Designing a minibinder against a bacterial HAD family phosphatase

The target was a bacterial HAD family phosphatase with this sequence: MHPPKRHPPVTAIAFDLGNVLIRVDQMRLVRYLAPYTQADPQEILALTFASSLKSAYDTGRLSTQEFYQQLIDRLSCSLPYEKFCQYWTGIFSLEEGMEAVIDRLQERYPLLIVSNTDPLHLDYVRTKFRVLRHFKRYILSYQLGCQKPEAGIYQALIAALEQPPEQCLFIDDLWPNVAAACQHGLQAWQFFSAAELIEQLASRGLW

The starting design was this 76-residue minibinder: DREEKRRLKKILENIVYEIHDNVKELFPGLPKEEKKKIFKILFKFALELYKKIFKDDDDDDILEFEIMLDNLKNKL

This is the structural model for those sequences.
Amino acid sequence: MHPPKRHPPVTAIAFDLGNVLIRVDQMRLVRYLAPYTQADPQEILALTFASSLKSAYDTGRLSTQEFYQQLIDRLSCSLPYEKFCQYWTGIFSLEEGMEAVIDRLQERYPLLIVSNTDPLHLDYVRTKFRVLRHFKRYILSYQLGCQKPEAGIYQALIAALEQPPEQCLFIDDLWPNVAAACQHGLQAWQFFSAAELIEQLASRGLW
Amino acid sequence: DREEKRRLKKILENIVYEIHDNVKELFPGLPKEEKKKIFKILFKFALELYKKIFKDDDDDDILEFEIMLDNLKNKL
């Protein structure tokens, strides 16, 4: 009988927010905005989720009002600010099974959030979803001025840990973010589902 | 089912990220235009496979995947 493979202990767990804890329906936003613009769905989606404008908002270079003004200018539309806020935040739902996962893990581990996000989204989801109350620290792109997979956000996570980075398990749905976490000395898993995460945790004696 | 499709979507996206990284790193002496040709061929295949998996009622997923591919192509 061979001895089991050694793994570093896990003393903290860091979670991505979007599409790990909270599902994000990007196409719902596109459908909300479509009546207010001549831009086609591809243009709306690219501008709102895959643009330098969005990156500037996610890294704190633009305030919410500045982002809104530039967005309506580029879409050539007259969307009122209050409607923008409703639509911008009306795209979230709880990731199935993750409330129970977090309820159990928070009893055993300090939990952290590491998120590429903006202040309007973050304020909304923290108010809306009780699962986020279990997190000790929030490592946020718009507060740091940088985002995953850039080094600065992983360095901020590591500085928030009381133990070496190899004792932190980092969970994110995007492979480049997971790969970059590994390059910074974290243990890192790609998220697929709560059920698969539970199986992975159990196989390591962490469940 | 919906969770199986979501898992398959992530696997295909991971393959696309690996293709992008390998084209950039395996051929450092290749002209940028030749790297773009290789990437275009590989991504066309990935897009066609994606469309076959999600063709019925997944127009949203196809659009999101196309935007991802365009973004990566522009980073070559």
């Amino acid at each position: 009988m061979h001895p089991p493979k050694r793994h570093p202990p896990v003393t903290a767990i860091a979670f991505d927010l979007g599409n790990v804890l909270i599902r994000v329906d990007q196409m719902r936003l596109v459908r909300y905005l479509a009546p207010y613009t001549q831009a086609d769905p591809q243009e709306i989606l690219a501008l709102t989720f895959a643009s330098s404008l969005k990156s500037a908002y996610d890294t704190g270079r633009l305030s919410t009002q500045e982002f809104y003004q530039q967005l309506i200018d580029r879409l050539s539309c007259s969307l009122p600010y209050e409607k923008f806020c409703q639509y911008w935040t009306g795209i979230f739902s709880l990731e199935e099974g993750m409330e129970a996962v977090i309820d159990r893990l928070q009893e055993r581990y300090p939990l952290l959030i590491v998120s590429n996000t903006d202040p309007l989204h973050l304020d909304y989801v923290r108010t809306k979803f009780r699962v986020l109350r279990h997190f000790k620290r929030y490592i946020l792109s718009y507060q740091l001025g940088c985002q995953k997979p850039e080094a600065g956000i992983y360095q901020a996570l590591i500085a928030a840990l009381e133990q070496p980075p190899e004792q932190c398990l980092f969970i994110d749905d995007l492979w480049p973010n997971v790969a970059a976490a590994c390059q910074h000395g974290l243990q890192a898993w790609q998220f697929f589902s709560a059920a698969e995460l539970i199986e992975q945790l159990a196989s390591r004696g962490l469940w | 089912d919906r969770e199986e499709k979501r898992r398959l979507k992530k696997i295909l996206e991971n393959i696309v990220y690996e293709i992008h990284d390998n084209v950039k790193e395996l051929f450092p002496g290749l002209p940028k235009e030749e790297k773009k040709k290789i990437f275009k061929i590989l991504f066309k295949f990935a897009l066609e496979l994606y469309k076959k998996i999600f063709k019925d009622d997944d127009d949203d997923d196809i659009l999101e995947f196309e935007i991802m591919l365009d973004n990566l192509k522009n980073k070559l």

All structures here were computer models, and their effects on binding were predicted rather than measured.

The first candidate carried Arg7Lys, Tyr17Arg and Glu64Ala, which together seemed to strongly disfavor complex formation relative to the starting design, the initial baseline. Binder Arg7 had rested against target Phe192 and formed a salt bridge with Glu196. Binder Tyr17 had lain against target Pro176, and binder Glu64 had grazed target Gln26, Met27 and Leu45. The mutant could not be placed reliably on the target, so its contacts offered no explanation, and it was dropped.

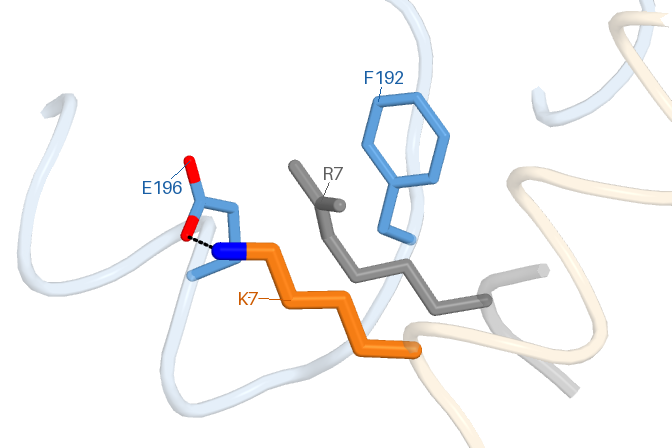
Arg7Lys beside target Phe192 and Glu196, with the old side chain in gray, the new one in orange and target residues in blue. Throughout, dashed lines are the polar contacts of just the one model drawn; only those that persist from model to model count as bonds in the text.

Carrying Arg2Glu, Phe43Ala and Asn71His, the binder was predicted to bind better than the baseline. In its third helix, Asn71 had made no lasting contact, whereas His71 leaned on target Ala50 and hydrogen-bonded to its backbone. Position 2 gave up a salt bridge with target Glu96, position 43 stayed off the interface, and binder Glu3 gained a hydrogen bond to target Ser193. Histidine, a compact ring that can also hydrogen-bond, plausibly suited the exposed target loop, though its contribution was not isolated. All three mutations entered the baseline.

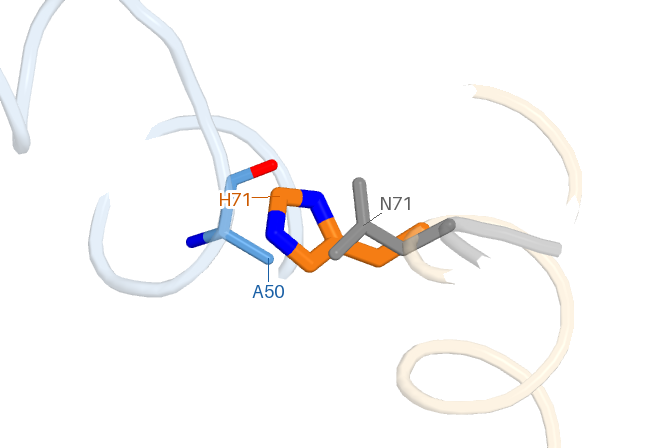
Asn71His beside target Ala50.

With Ile67Val, predicted binding improved over the baseline. Both side chains sat against Gln42, Leu45 and Ala46 on a target helix, so valine kept the same partners with one carbon fewer and may have fitted more comfortably. In the binder's first helix, Lys10 exchanged a hydrogen bond to the backbone of target Phe191 for a salt bridge with Asp173. Val67 was kept.

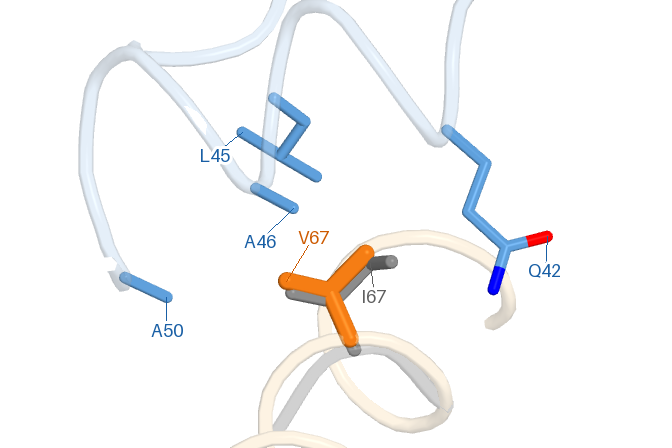
Ile67Val with target Gln42, Leu45, Ala46 and Ala50.

Relative to the baseline, Tyr17Met and His71Trp appeared to greatly disfavor association. Binder Met17 still met target Pro176, but without the flat aromatic face that often stacks well on proline. Binder Trp71 covered target Ala50 and Ser51 but lacked histidine's backbone hydrogen bond, and binder Lys10 lost contact with target Gln190. Either mutation could have been responsible, and neither was retained.

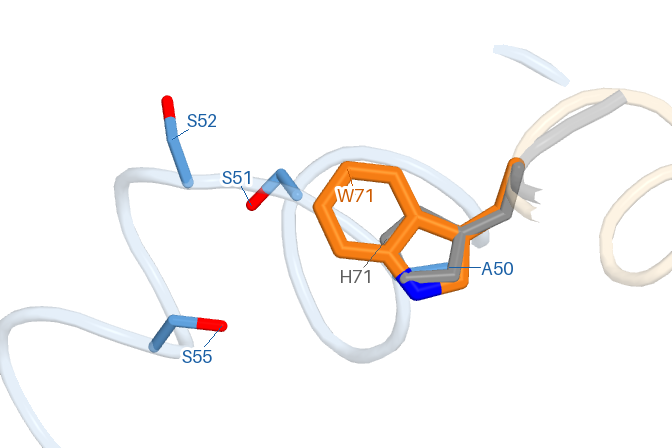
His71Trp with target Ala50, Ser51, Ser52 and Ser55.

A candidate with Glu3Asn and Asp60Glu was expected to bind much like the baseline. Binder Glu3 by then only brushed target Ser193, so asparagine had little to lose. Binder Glu60 preserved both the contact with target Met27 and the salt bridge with Arg31, suggesting that either acid could serve. Binder Lys10 again left target Gln190, this time without evident cost. The baseline stood.

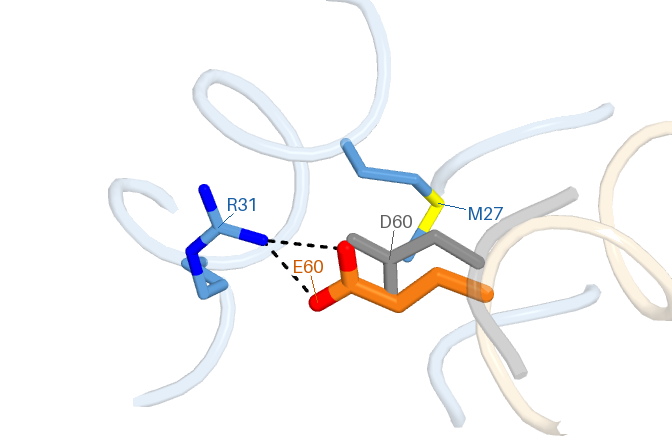
Asp60Glu with target Met27 and Arg31.

Under Glu4Leu and Phe45Glu, computed binding held steady. Neither binder position, in the first and second helices respectively, engaged the target before or after. That probably explained why such large changes in polarity mattered so little, and the pair was not adopted.

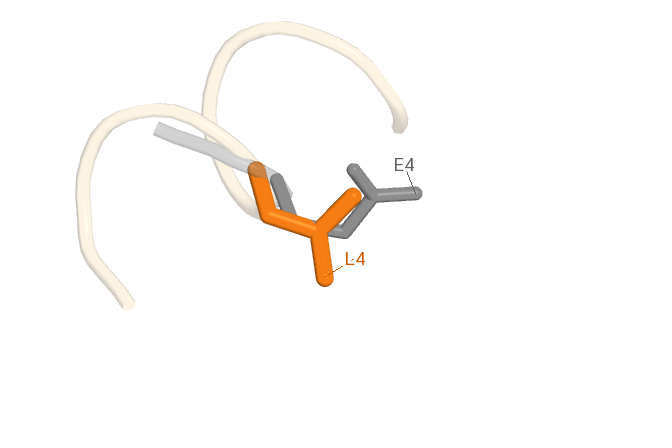
Glu4Leu, with no target residue near enough to be drawn.

Glu3Asp, Arg7Tyr and Glu64Asp seemed to make complex formation far less favorable than in the baseline. Binder Tyr7 still lay against target Phe192, now joined by binder Ile11, but a neutral ring could not replace arginine's salt bridge with target Glu196. Binder Glu64 had been resting on target Met27 and Leu45, while the shorter Asp64 only skimmed Gln26 and Leu45. Binder Asp3 lost the faint contact with target Ser193. The missing charge pair and the shorter reach were both plausible causes, and the candidate was discarded.

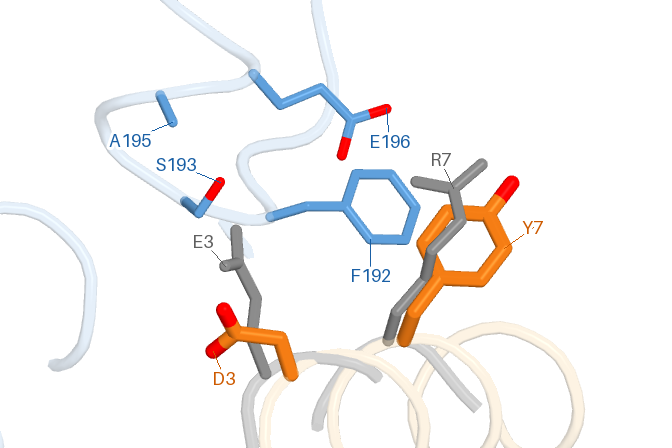
Arg7Tyr and Glu3Asp with target Phe192, Ser193, Ala195 and Glu196.

With Asn14His alone, the binder was predicted to bind worse than the baseline. Binder Asn14 had hydrogen-bonded to Gln190 on a target strand. Histidine instead touched and hydrogen-bonded to target Trp175, while binder Lys10 slipped away from Gln190. The new bond apparently did not compensate for the old one, which suggested that the small amide was better matched to this site. Asn14 remained.

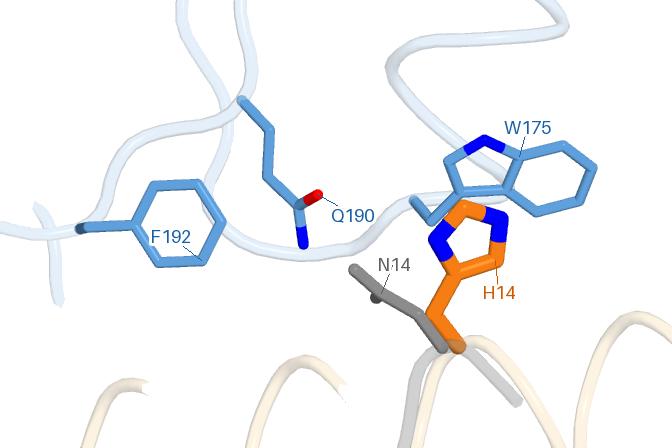
Asn14His with target Trp175, Gln190 and Phe192.

For Glu3His, Asn14Tyr and Glu64Leu, modelled binding deteriorated sharply versus the baseline. Binder Tyr14 lay against target Trp175 without asparagine's bond to Gln190, and binder Lys10 also lost Gln190. Binder Leu64 added target Gln26 to Met27 and Leu45, His3 grazed target Glu96 and Ser193, and Arg6 gained a hydrogen bond to the backbone of target Asn19. The result agreed with a preference for asparagine at position 14, although the other mutations may have contributed. None was carried forward.

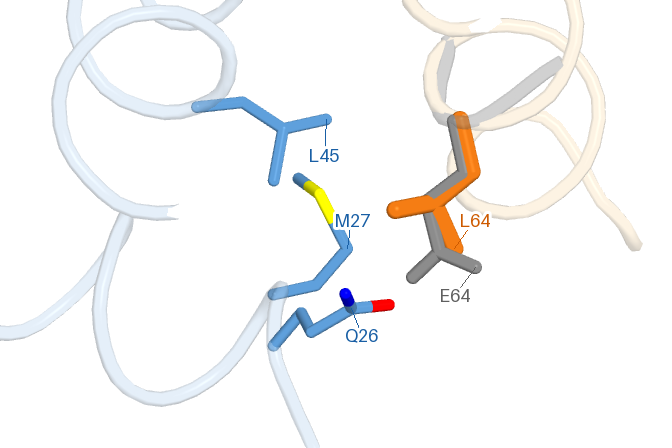
Glu64Leu with target Gln26, Met27 and Leu45.

Leu42Gly seemed to leave complex formation unaffected relative to the baseline. This position in the binder's second helix did not engage the target with either residue. Glycine generally destabilizes helices, so an unchanged binding prediction was no assurance about the fold. Leucine stayed.

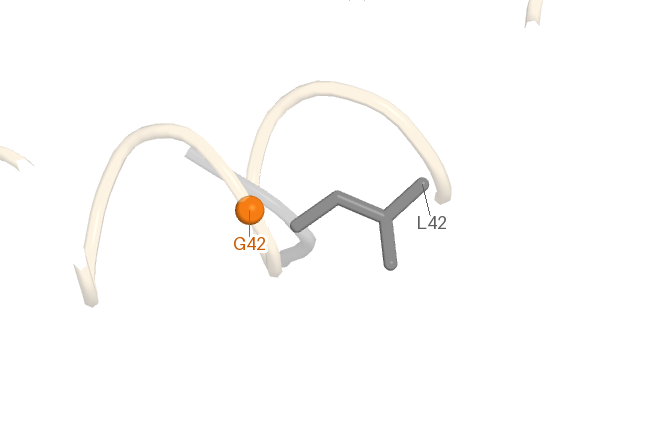
Leu42Gly, with no target residue within drawing range.

Bearing Arg6Tyr, Asn14His and Glu18Leu, the binder was expected to bind far worse than the baseline. Binder Arg6 had formed a salt bridge with target Glu95, despite lying near the positive Arg23, whereas tyrosine settled against Phe192. Binder His14 again traded target Gln190 for Trp175, and Lys10 lost Gln190 too. Binder Leu18 touched target Trp175 but could not hydrogen-bond to it as glutamate had. The decline exceeded that of Asn14His alone, suggesting an added cost at position 6, position 18 or both. The baseline was unchanged.

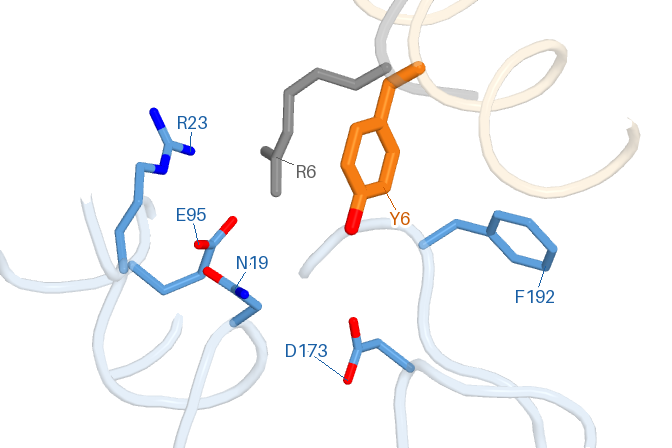
Arg6Tyr with target Asn19, Arg23, Glu95, Asp173 and Phe192.

With Glu18Asp, Tyr50Val and Glu66Ile, predicted binding rose above the baseline. Binder Asp18 gave up the hydrogen bond to target Trp175 and only grazed it, so that bond was apparently dispensable. Binder position 50 remained off the interface, while Ile66 came into light contact with target Gln42 and binder Asp70 gained a hydrogen bond to the same residue. Binder Lys10 switched from target Asp173 back to the backbone of Phe191. These small shifts pointed to no single cause, and all three mutations joined the baseline.

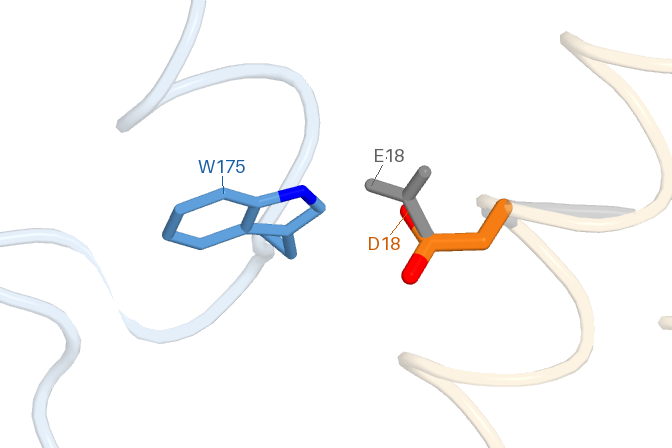
Glu18Asp beside target Trp175.

Relative to this baseline, Lys5Arg, Leu42Gly and Leu63Ile appeared to make little difference to association. Binder positions 5 and 42 lay away from the target. Binder Leu63 had nestled among target Met27, Pro41, Gln42 and Leu45, and isoleucine kept all but Leu45. Binder Asn14 lost contact with target Trp175, and binder Asp70 lost its bond to target Gln42. This largely nonpolar patch seemed to accept either isomer, and the set was not kept.

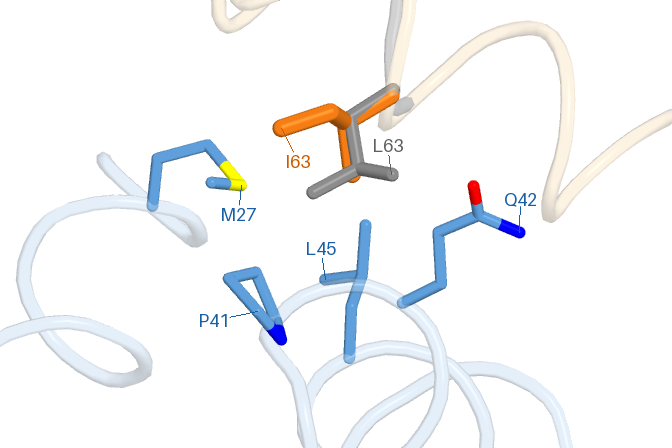
Leu63Ile with target Met27, Pro41, Gln42 and Leu45.

Carrying Asp56Gly, the binder was predicted to bind about as well as the baseline. The position lay in a binder loop, where glycine is usually easy to accommodate, and neither residue had a lasting target partner. Asp56 was left in place.

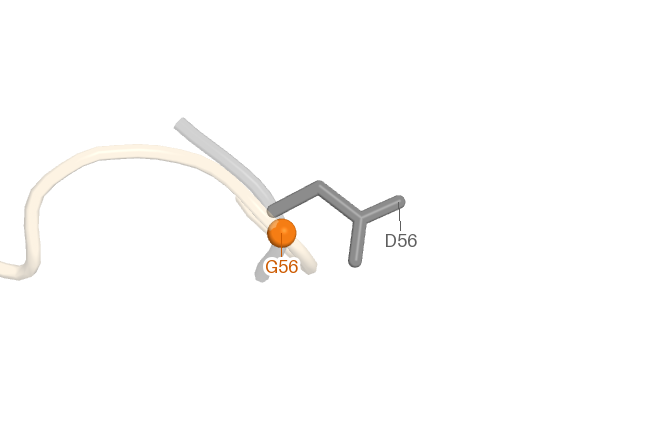
Asp56Gly, with no target residue close enough to appear.

Under Leu63His and Val67Ala, computed binding fell below the baseline. Binder His63 retained target Met27 and hydrogen-bonded to Gln42, but lost Pro41 and Leu45. Binder Ala67 kept target Leu45 and made a backbone hydrogen bond to Gln42, but no longer reached Ala46. Elsewhere in the binder, Glu64 lost target Leu45, Asp70 lost its bond to target Gln42, and Asp60 came near the like-charged target Asp25. Binder Glu3 gained a bond to target Ser193, and Ile66 pressed closer to target Gln42. The new contacts probably could not offset the thinner nonpolar cover, and both mutations were dropped.

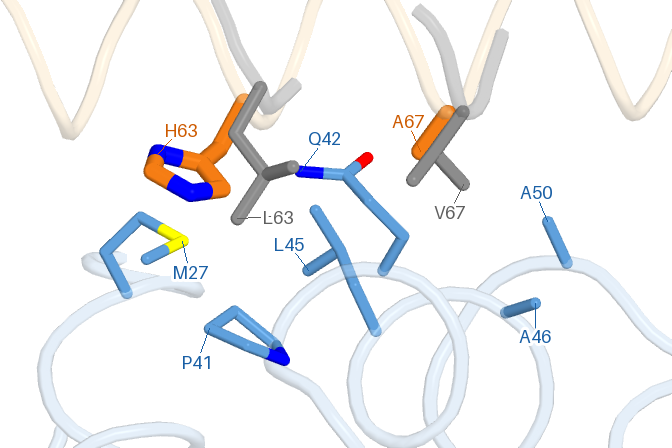
Leu63His and Val67Ala with target Met27, Pro41, Gln42, Leu45, Ala46 and Ala50.

Leu63Ile and Leu72Gln together seemed to favor complex formation relative to the baseline. As before, binder Ile63 met target Met27, Pro41 and Gln42 but not Leu45, and binder Asp70 lost its bond to target Gln42. Binder position 72 had no lasting contact with either side chain. The contacts did not explain the gain, and since Leu63Ile had appeared in a neutral candidate earlier, it could not be credited alone. Both mutations entered the baseline.

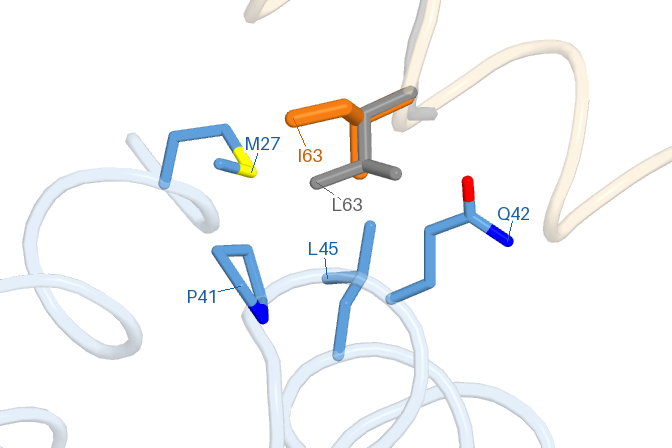
Leu63Ile among target Met27, Pro41, Gln42 and Leu45.

With Asp18Leu and Ile63Pro, the binder was expected to bind much worse than the baseline. Binder Pro63 only skimmed target Met27, Gln42 and Leu45, and lost Pro41. Proline lacks a backbone amide hydrogen and may also have distorted the third helix. Binder Leu18 lost aspartate's faint contact with target Trp175, and Lys10 left target Gln190. Proline was the likelier cause, although Leu18 had also been in an earlier unfavorable set. Neither was kept.

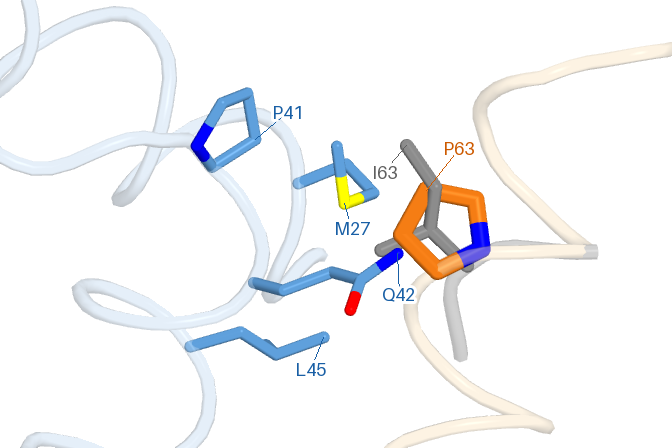
Ile63Pro with target Met27, Pro41, Gln42 and Leu45.

For Glu4Leu, Glu25Lys and Lys52Asp, predicted binding stayed level with the baseline. None of these binder positions engaged the target before or after, which probably made even the charge reversals tolerable. Binder Asp18 gained a hydrogen bond to target Trp175, while Lys10 lost target Gln190. The mutations were not adopted.

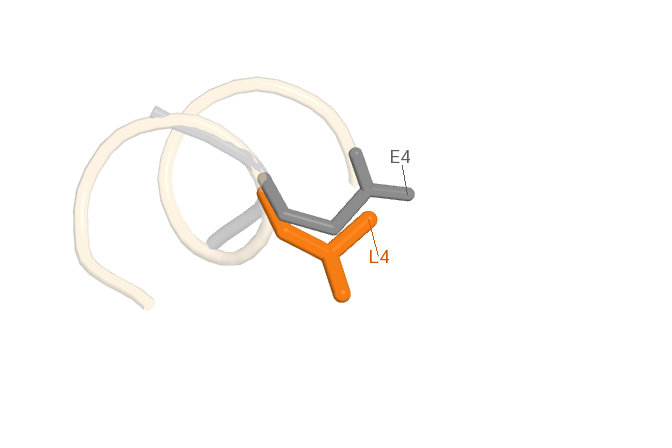
Glu4Leu, with no target residue in range to be shown.

The best design overall was the baseline established by Leu63Ile and Leu72Gln, which also carried Arg2Glu, Glu18Asp, Phe43Ala, Tyr50Val, Glu66Ile, Ile67Val and Asn71His. It was predicted to bind far better than the starting design, and its interface was modelled with confidence.

Its sequence was: DEEEKRRLKKILENIVYDIHDNVKELFPGLPKEEKKKIFKILAKFALELVKKIFKDDDDDDIIEFIVMLDHQKNKL

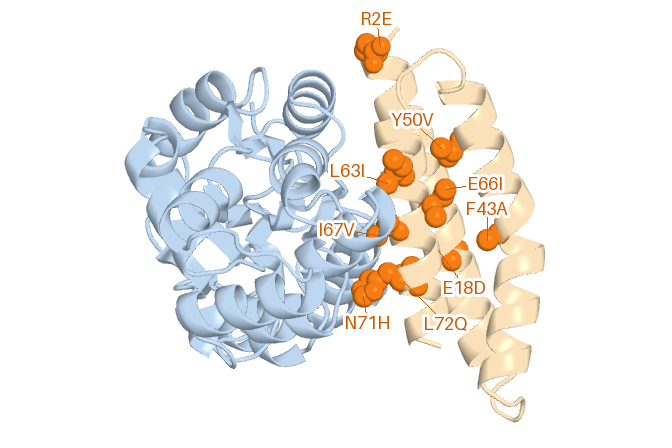
The final complex, with the target in pale blue, the binder in pale orange and side chains that differ from the start as orange spheres.

The predictions favored a binder that met this target with two helices. On the first, they favored Arg6 and Arg7 opposite target Glu95 and Glu196, with Arg7 also against Phe192, and Lys10 reaching target Gln190, Phe192 and the backbone of Phe191. The small amide of Asn14 was preferred for bonding to target Gln190, and Tyr17 lay against target Pro176. Among these binder positions, only 14 was tested alone, and 10 was never mutated.

On the third helix, the predictions favored an acid at position 60 beside target Arg31, and isoleucine or leucine at 63 against target Met27 and Pro41. They also favored Glu64 reaching target Met27 and Leu45, valine at 67 against target Leu45 and Ala46, and histidine at 71 bonding to the backbone of target Ala50. They argued against rings at binder position 14 and, on the weaker evidence of combined mutations, against tyrosine at 6 or 7, histidine or proline at 63, alanine at 67 and tryptophan at 71.